# Side-chain swaps in an antibody against a RelE/ParE family toxin

Our target was a type II toxin-antitoxin system RelE/ParE family toxin from Bacillales: MPEYKVKIRKPAAKYYEKLPAKLKNKVKDVINQLRENPYAIPNVKPLEGSEHDDFRIRIGSLRLLYRIQNNTLIIIVLDLGPRGDIYK

Our starting binder was this antibody Fv: VH: QVQLVQSGAEVKKPGASVKVSCKAFGYTFTSYRMHWVRQAPGQGLEWVGWILPSDGGTNYAQKFQGRVTMTRDTSISTAYMELSRLRSDDTAVYYCARYDSFANALDIWGQGTMVTVSS VL: DIQMTQSPSSVSASVGDRVTIACRASESVDDRLNWYQQRPGKAPQLLIYAASSLESGVPSRFSGSGSGTDFTLTINSLQPEDFATYYCQQNLRTPVTFGGGTKLEIK

Here is the predicted structure of the unmutated complex.
């Protein structure tokens, strides 16, 4: 399988750094799985209307938006999803 | 919580083989490559290779090609490194370390396994 | 293979001092440069990845800078627990290679 490089946009990296350890571990698990096979994650939903290979998935209460380009996995957005504050 | 626990110290004679184990805890074993890195006494760090537990794929440093075999047992979240035809200059601490593609770095290390090769 | 050269090989310093450690790659590694700390008798621990990003739980007195071939680890206001050996490591290409290490000793 081709080896994908991983690139993380700065806002996503900053958000990640502030996460609790449990959520950090979940994000790491997903990103490492995507690096090995970015197309094999179940229930991956392509971003509508995109001219790129852009994808959106959930990691617990978090949203992850990523792009596959030139053998690179680009992490574009990591933040709370639309219902991420359900526990307020 | 997230940790790697390695097998105990080994003393071997030249020409023998050694198999070091590395058991993973607290994370999805099959999602991360496992690297092996060794350190001779008083020396720096030397990369041996990696294994991808999900499919057993490996990449070995040229220096060890033909003498090292990396395997895993996903049912017990354990990686193995076997080094054959041991020489005295294989005396080192052998570390397993998890590769994290988020950081592109070895973010979790085992405690190390001392392998001593002496006649 | 990409050769990693660290300097100095050792440094004597006091608690509270500022220390700078250099790492040079034989060819560009972009920002694929990591720093590890190894305390005596312990396994290495990741400090800095991607040249300048702090790993979780690493104190802010540690910082990394550089890109391409020249990189620096800086420790501001040394603490007793910082006396250790520091390794740089490139992760652009296999074989993965480490610098020779810099031992930081108490003065």
């Amino acid at each position: 399988m081709p080896e994908y490089k991983v690139k993380i946009r700065k806002p996503a990296a900053k958000y990640y750094e502030k996460l609790p350890a449990k959520l950090k571990n979940k994000v790491k698990d997903v990103i490492n799985q995507l690096r090995e096979n970015p197309y094999a994650i179940p229930n991956v939903k392509p971003l509508e209307g995109s001219e790129h290979d852009d994808f959106r998935i959930r990691i617990g209460s978090l949203r992850l938006l990523y792009r596959i380009q030139n053998n690179t996995l680009i992490i574009i957005v990591l933040d709370l999803g639309p219902r991420g504050d359900i526990y307020k | 919580q997230v940790q790697l626990v390695q097998s105990g110290a080994e003393v071997k004679k030249p020409g023998a083989s050694v198999k070091v184990s590395c058991k993973a805890f607290g994370y999805t074993f099959t999602s991360y490559r496992m690297h092996w890195v060794r350190q001779a006494p008083g020396q720096g760090l030397e990369w041996v290779g990696w294994i991808l537990p999900s499919d057993g794929g490996t990449n070995y440093a040229q220096k060890f090609q033909g003498r090292v075999t990396m395997t895993r047992d996903t049912s017990i979240s354990t990686a193995y490194m076997e080094l054959s035809r041991l020489r005295s200059d294989d005396t080192a601490v052998y570390y397993c370390a998890r590769y994290d593609s988020f950081a592109n770095a070895l973010d979790i290390w085992g405690q190390g396994t001392m392998v001593t090769v002496s006649s | 293979d990409i050769q990693m050269t660290q300097s100095p090989s050792s440094v004597s310093a006091s608690v509270g001092d500022r220390v700078t450690i250099a790492c040079r790659a034989s060819e560009s590694v972009d920002d694929r440069l990591n720093w590890y700390q190894q305390r005596p008798g312990k396994a290495p621990q990741l400090l800095i990845y991607a040249a300048s990003s702090l790993e979780s739980g690493v104190p802010s007195r540690f910082s990394g800078s550089g890109s391409g071939t020249d990189f620096t680890l800086t420790i501001n206001s040394l603490q007793p627990e910082d006396f250790a050996t520091y390794y740089c490591q490139q992760n652009l290409r296999t074989p993965v290679t480490f610098g020779g290490g810099t031992k930081l000793e108490i003065k």

The site centred on the target helix carrying K28, D29, I31, N32, R35 and E36, together with a neighbouring helix and strand. Binder residues are labelled heavy-chain or light-chain here, and numbered sequentially along each chain. All structures and binding changes came from computation, with nothing measured at the bench.

## 1. Heavy-chain L52H and D100Y

Heavy-chain L52 rested against target E36, while heavy-chain D100 formed a salt bridge with target K28 and a hydrogen bond with N32. Swapping both was predicted to be very harmful. The variant could not be placed reliably, perhaps because a bulky tyrosine had replaced the acid beside the lysine.

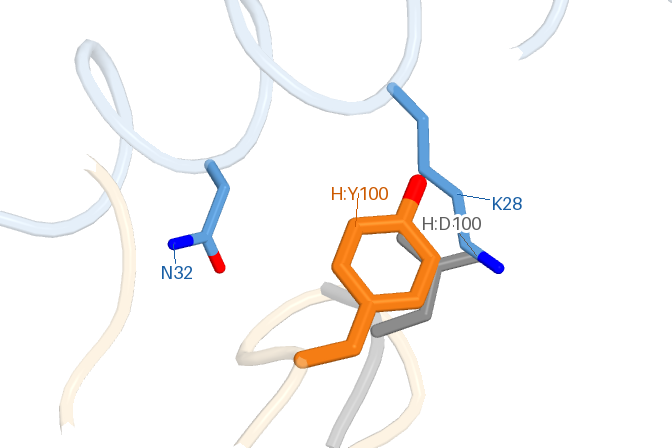
Heavy-chain D100Y, with the old side chain in gray, the new one in orange, and target K28 and N32 in blue. Throughout, dashed lines are the polar contacts of just the one model drawn; the description keeps to bonds found in a majority of the models.

## 2. Heavy-chain Y32E and F102L

Two rings changed here: heavy-chain Y32, which lay against target K28, D29 and N32, and heavy-chain F102, which touched target I8, Y16 and I31. The prediction was strongly deleterious, with no trustworthy pose. A glutamate might be repelled by target D29, though neither swap was tested alone.

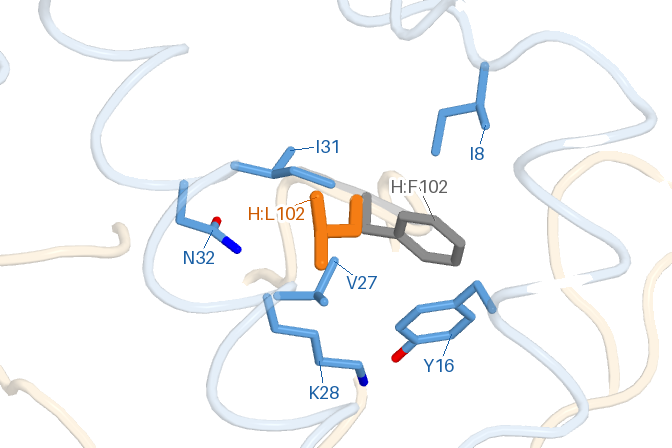
Heavy-chain F102L, laid onto the earlier design's pose, near target I8, Y16 and I31.

## 3. Heavy-chain Y32T and D100Q

Heavy-chain Y32 hydrogen-bonded to the side chain and backbone of target D29, and heavy-chain D100 paired with target K28. Replacing them was predicted to be severely harmful. The binding geometry became uncertain, plausibly because these polar replacements supplied neither a ring nor a negative charge.

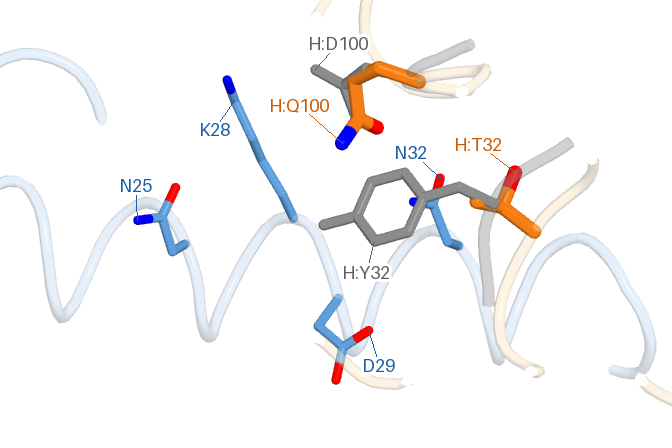
Heavy-chain Y32T and D100Q beside target N25, K28, D29 and N32.

## 4. Light-chain R32Y

Light-chain R32 only grazed target K5. Tyrosine was predicted to be helpful, and this variant became the current lead. The ring packed against target K5 and K7, and the light-chain N91 backbone gained a hydrogen bond to K5, although hydrogen bonds to target R35 and K24 disappeared. The swap probably relieved repulsion and gave the lysines' carbon chains a flat surface to lie on.

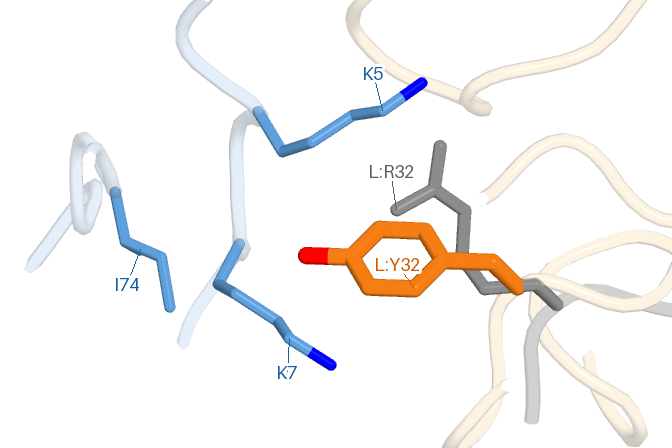
Light-chain R32Y with target K5, K7 and I74.

## 5. Heavy-chain N104D and light-chain P95K

Heavy-chain N104 hydrogen-bonded to the backbone of target V6, whereas light-chain P95 had no consistent contact. Together, the swaps were predicted to be highly deleterious, and no dependable pose emerged. Aspartate lacks asparagine's hydrogen-bond donor, and losing proline may have loosened CDR-L3; either could have mattered.

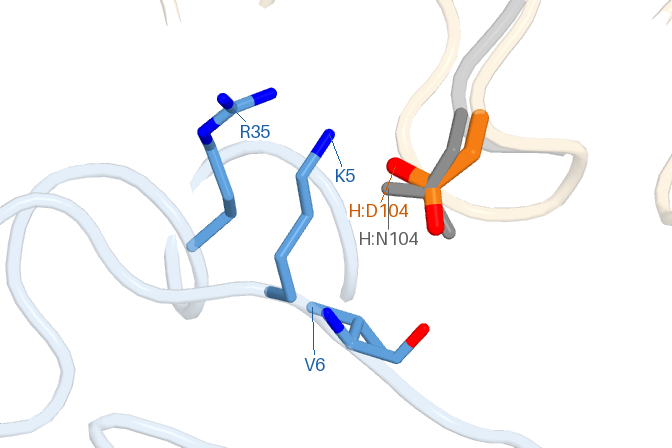
Heavy-chain N104D near target K5, V6 and R35.

## 6. Heavy-chain S31Y and light-chain S53W

Of these two serines, heavy-chain S31 hydrogen-bonded to target Q33, and light-chain S53 had no regular partner. The pair of swaps was predicted to be beneficial and joined the current lead. The tyrosine covered target D29 and Q33, while the tryptophan reached target K10, A13 and K14. Extra buried surface likely outweighed a lost hydrogen bond from heavy-chain T28 to target D29, but we could not divide the credit.

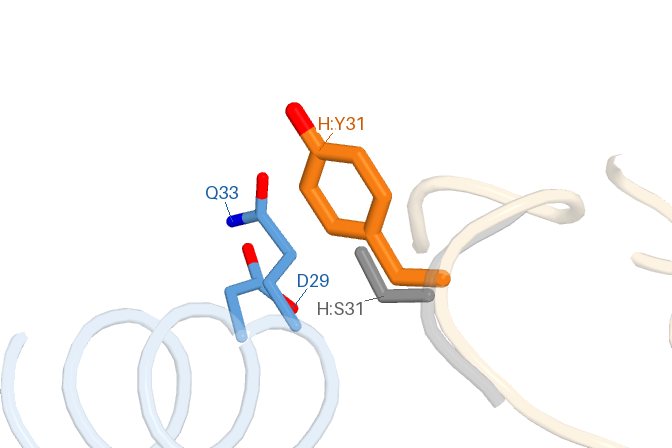
Heavy-chain S31Y beside target D29 and Q33.

## 7. Heavy-chain F102R

In the current lead, heavy-chain F102 sat among target I8, Y16, V27 and I31. Arginine was predicted to be very harmful and left the complex without a reliable arrangement. This hydrophobic patch presumably offered nothing to offset the cost of burying a charge.

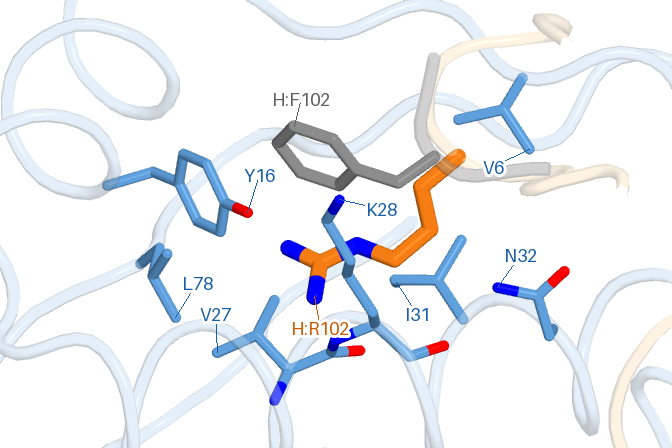
Heavy-chain F102R, overlaid on the earlier design's pose, among target Y16, V27, K28 and I31.

## 8. Heavy-chain S101N and light-chain W53M

Heavy-chain S101 hydrogen-bonded to target N32 and nestled against N32 and R35; light-chain W53 covered target K10, A13 and K14. This variant was predicted to be harmful. Asparagine kept the serine's contacts and added a hydrogen bond to target E36, while methionine touched target A13 and E17. Losing the broad ring against the lysines may have cost more than the new bond returned.

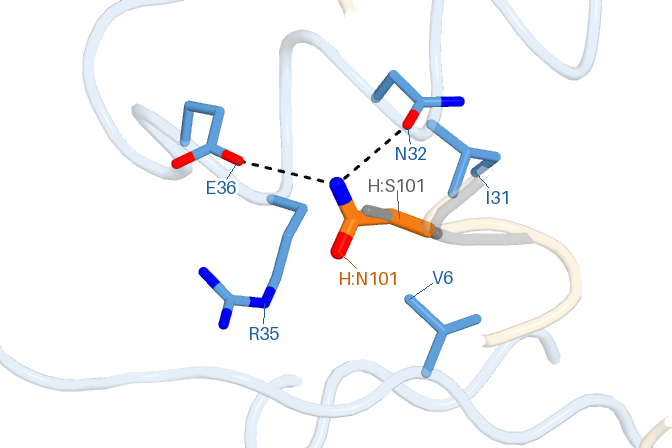
Heavy-chain S101N with target N32, R35 and E36.

## 9. Heavy-chain F102L and light-chain E55V

Heavy-chain F102 occupied the hydrophobic patch, and light-chain E55 by now only brushed target K28. The swaps were predicted to be neutral, so the current lead stood. Leucine retained target Y16 and I31, valine made no lasting contact, and light-chain Y49 settled against target E17. Leucine thus seemed tolerable, which cast suspicion on heavy-chain Y32E in variant 2, although the backgrounds differed.

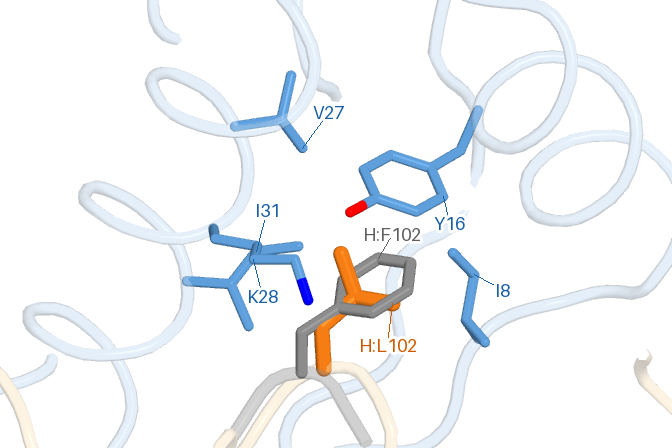
Heavy-chain F102L among target I8, Y16, V27, K28 and I31.

## 10. Heavy-chain Y31S and S101F

Heavy-chain Y31 lay over target D29 and Q33, and heavy-chain S101 fitted beside target N32 and R35. Changing both was predicted to be strongly deleterious. With no credible pose to inspect, we could only suspect lost packing at the first position and crowding at the second.

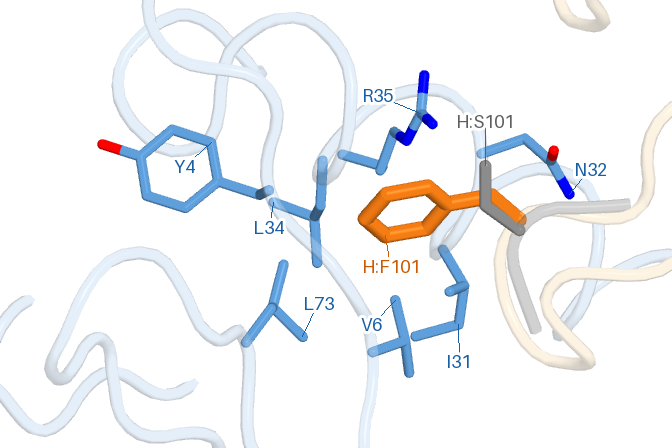
Heavy-chain S101F, placed on the earlier design's pose, near target Y4, V6, I31, N32 and R35.

## 11. Heavy-chain Y99L and light-chain L92Y

Heavy-chain Y99 skimmed target K5, N32 and R35, and light-chain L92 scarcely reached K5. The combination was predicted to be helpful, and both swaps were carried forward. The new leucine stayed marginal, but light-chain Y92 packed against target K5 and made a backbone hydrogen bond to it. Light-chain Y32 took over the bond to the target V6 backbone from heavy-chain N104, while giving up target K7, and light-chain N91 lost its bond to target K5. A better fit along the strand was a plausible cause, though neither swap was isolated.

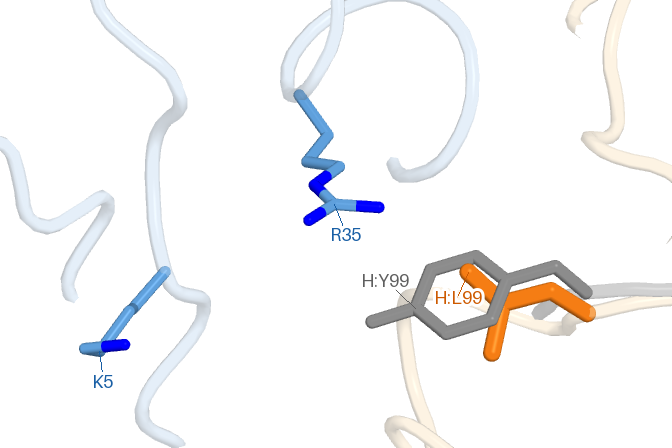
Heavy-chain Y99L with target K5 and R35.

## 12. Heavy-chain L99Q and D100I

Heavy-chain L99 made only glancing contact with target N32 and R35, while heavy-chain D100 held target K28 and N32. Here the prediction was severely harmful. Glutamine hydrogen-bonded to target E3, but isoleucine hardly engaged the helix, and heavy-chain S101 lost its packing there. Like variants 1 and 3, this suggested that the aspartate's interactions were hard to replace.

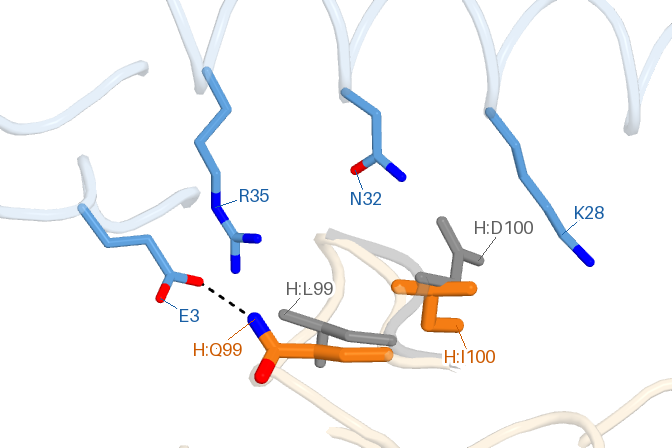
Heavy-chain D100I and L99Q near target E3, K28, N32 and R35.

## 13. Heavy-chain S101F and light-chain W53T

Heavy-chain S101 bonded to target N32 through both backbone and side chain, and light-chain W53 spanned target K10, A13, K14 and E17. These swaps were predicted to be highly deleterious. Phenylalanine touched a wider area, including target Y4, K5, V6 and I31, but gave up the side-chain hydrogen bond, and threonine made no steady contact. The added packing apparently could not make up for those losses.

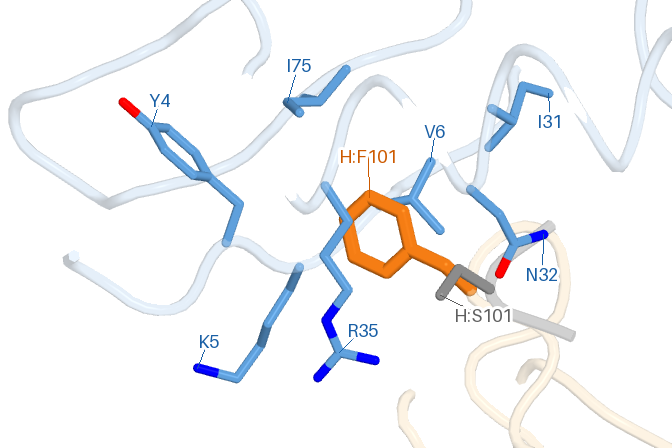
Heavy-chain S101F among target Y4, K5, V6, I31, N32 and R35.

## 14. Heavy-chain R33S and light-chain Y32L

Heavy-chain R33 formed salt bridges with target E3 and E36, despite sitting near R35. Light-chain Y32 lay along target K5 and V6. Exchanging the two was predicted to be very harmful. Serine hydrogen-bonded to target R35, but the bridges vanished. Leucine lost touch with the strand, as light-chain Y92 released target K5 and light-chain D31 released target K7. New hydrogen bonds elsewhere seemed too little to cover losses on both chains.

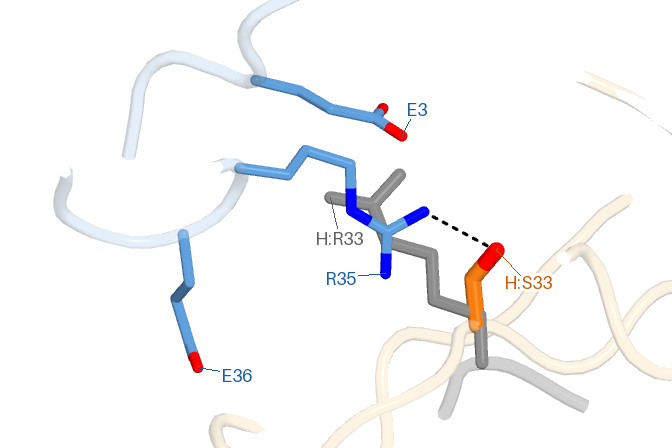
Heavy-chain R33S beside target E3, R35 and E36.

## 15. Heavy-chain F102I and light-chain Y49T

Heavy-chain F102 contacted target I8, Y16, V27 and I31, while light-chain Y49, in the framework, lightly touched target Y16 and E17. The variant was predicted to be strongly deleterious. Isoleucine met target Y16, K28 and I31, threonine had no stable partner, and light-chain W53 slipped off target K10 and K14. Since leucine had been tolerated in the patch, isoleucine's branching or lost support for the tryptophan may have been responsible.

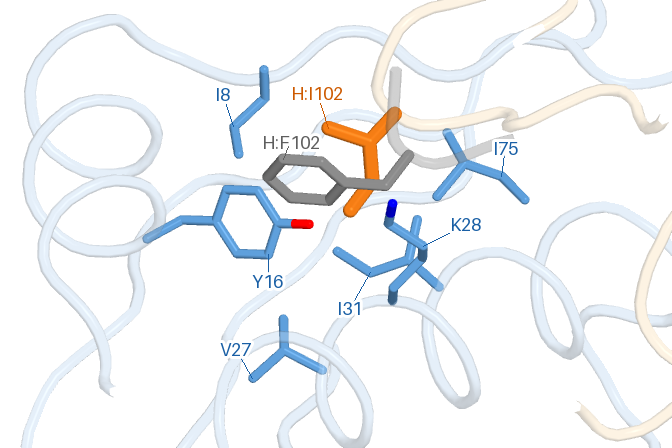
Heavy-chain F102I among target I8, Y16, V27, K28 and I31.

## What this target wanted from a binder

Variant 11 was the best overall and was predicted to bind far better than the start. It carried heavy-chain S31Y and Y99L with light-chain R32Y, S53W and L92Y.

Its sequence was: VH: QVQLVQSGAEVKKPGASVKVSCKAFGYTFTYYRMHWVRQAPGQGLEWVGWILPSDGGTNYAQKFQGRVTMTRDTSISTAYMELSRLRSDDTAVYYCARLDSFANALDIWGQGTMVTVSS VL: DIQMTQSPSSVSASVGDRVTIACRASESVDDYLNWYQQRPGKAPQLLIYAASWLESGVPSRFSGSGSGTDFTLTINSLQPEDFATYYCQQNYRTPVTFGGGTKLEIK

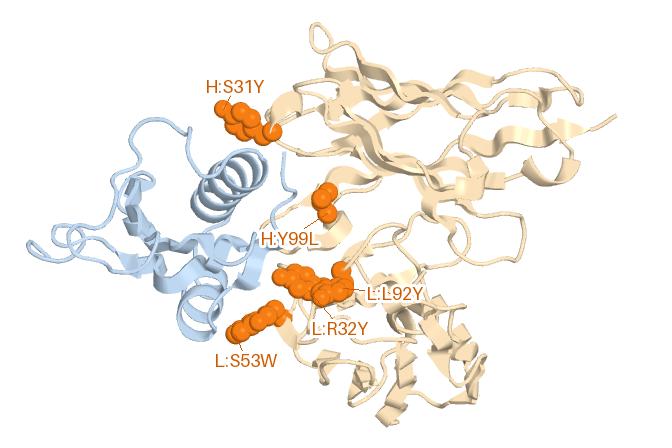
The whole final complex, with the target in pale blue, the binder in pale orange, and side chains that differ from the start as orange spheres.

At the centre, the predictions favored an acid at heavy-chain 100 for target K28, a small hydrogen-bonding residue at heavy-chain 101 for target N32, and phenylalanine, or possibly leucine, at heavy-chain 102 for the hydrophobic patch. Alongside these, they favored heavy-chain Y32 against target D29 and heavy-chain R33 between target E3 and E36.

Around that core they preferred aromatic rings: tyrosine at heavy-chain 31 over target D29 and Q33, tyrosines at light-chain 32 and 92 around target K5, and tryptophan at light-chain 53 across the target helix from K10 to E17, perhaps braced by light-chain Y49.

They argued against positive charge in the hydrophobic patch or beside the strand's lysines, bulk at heavy-chain 101, removing the central salt bridges, and shrinking the outer rings. Only the two warnings about positive charge rested on single swaps; the others were inferred from pairs.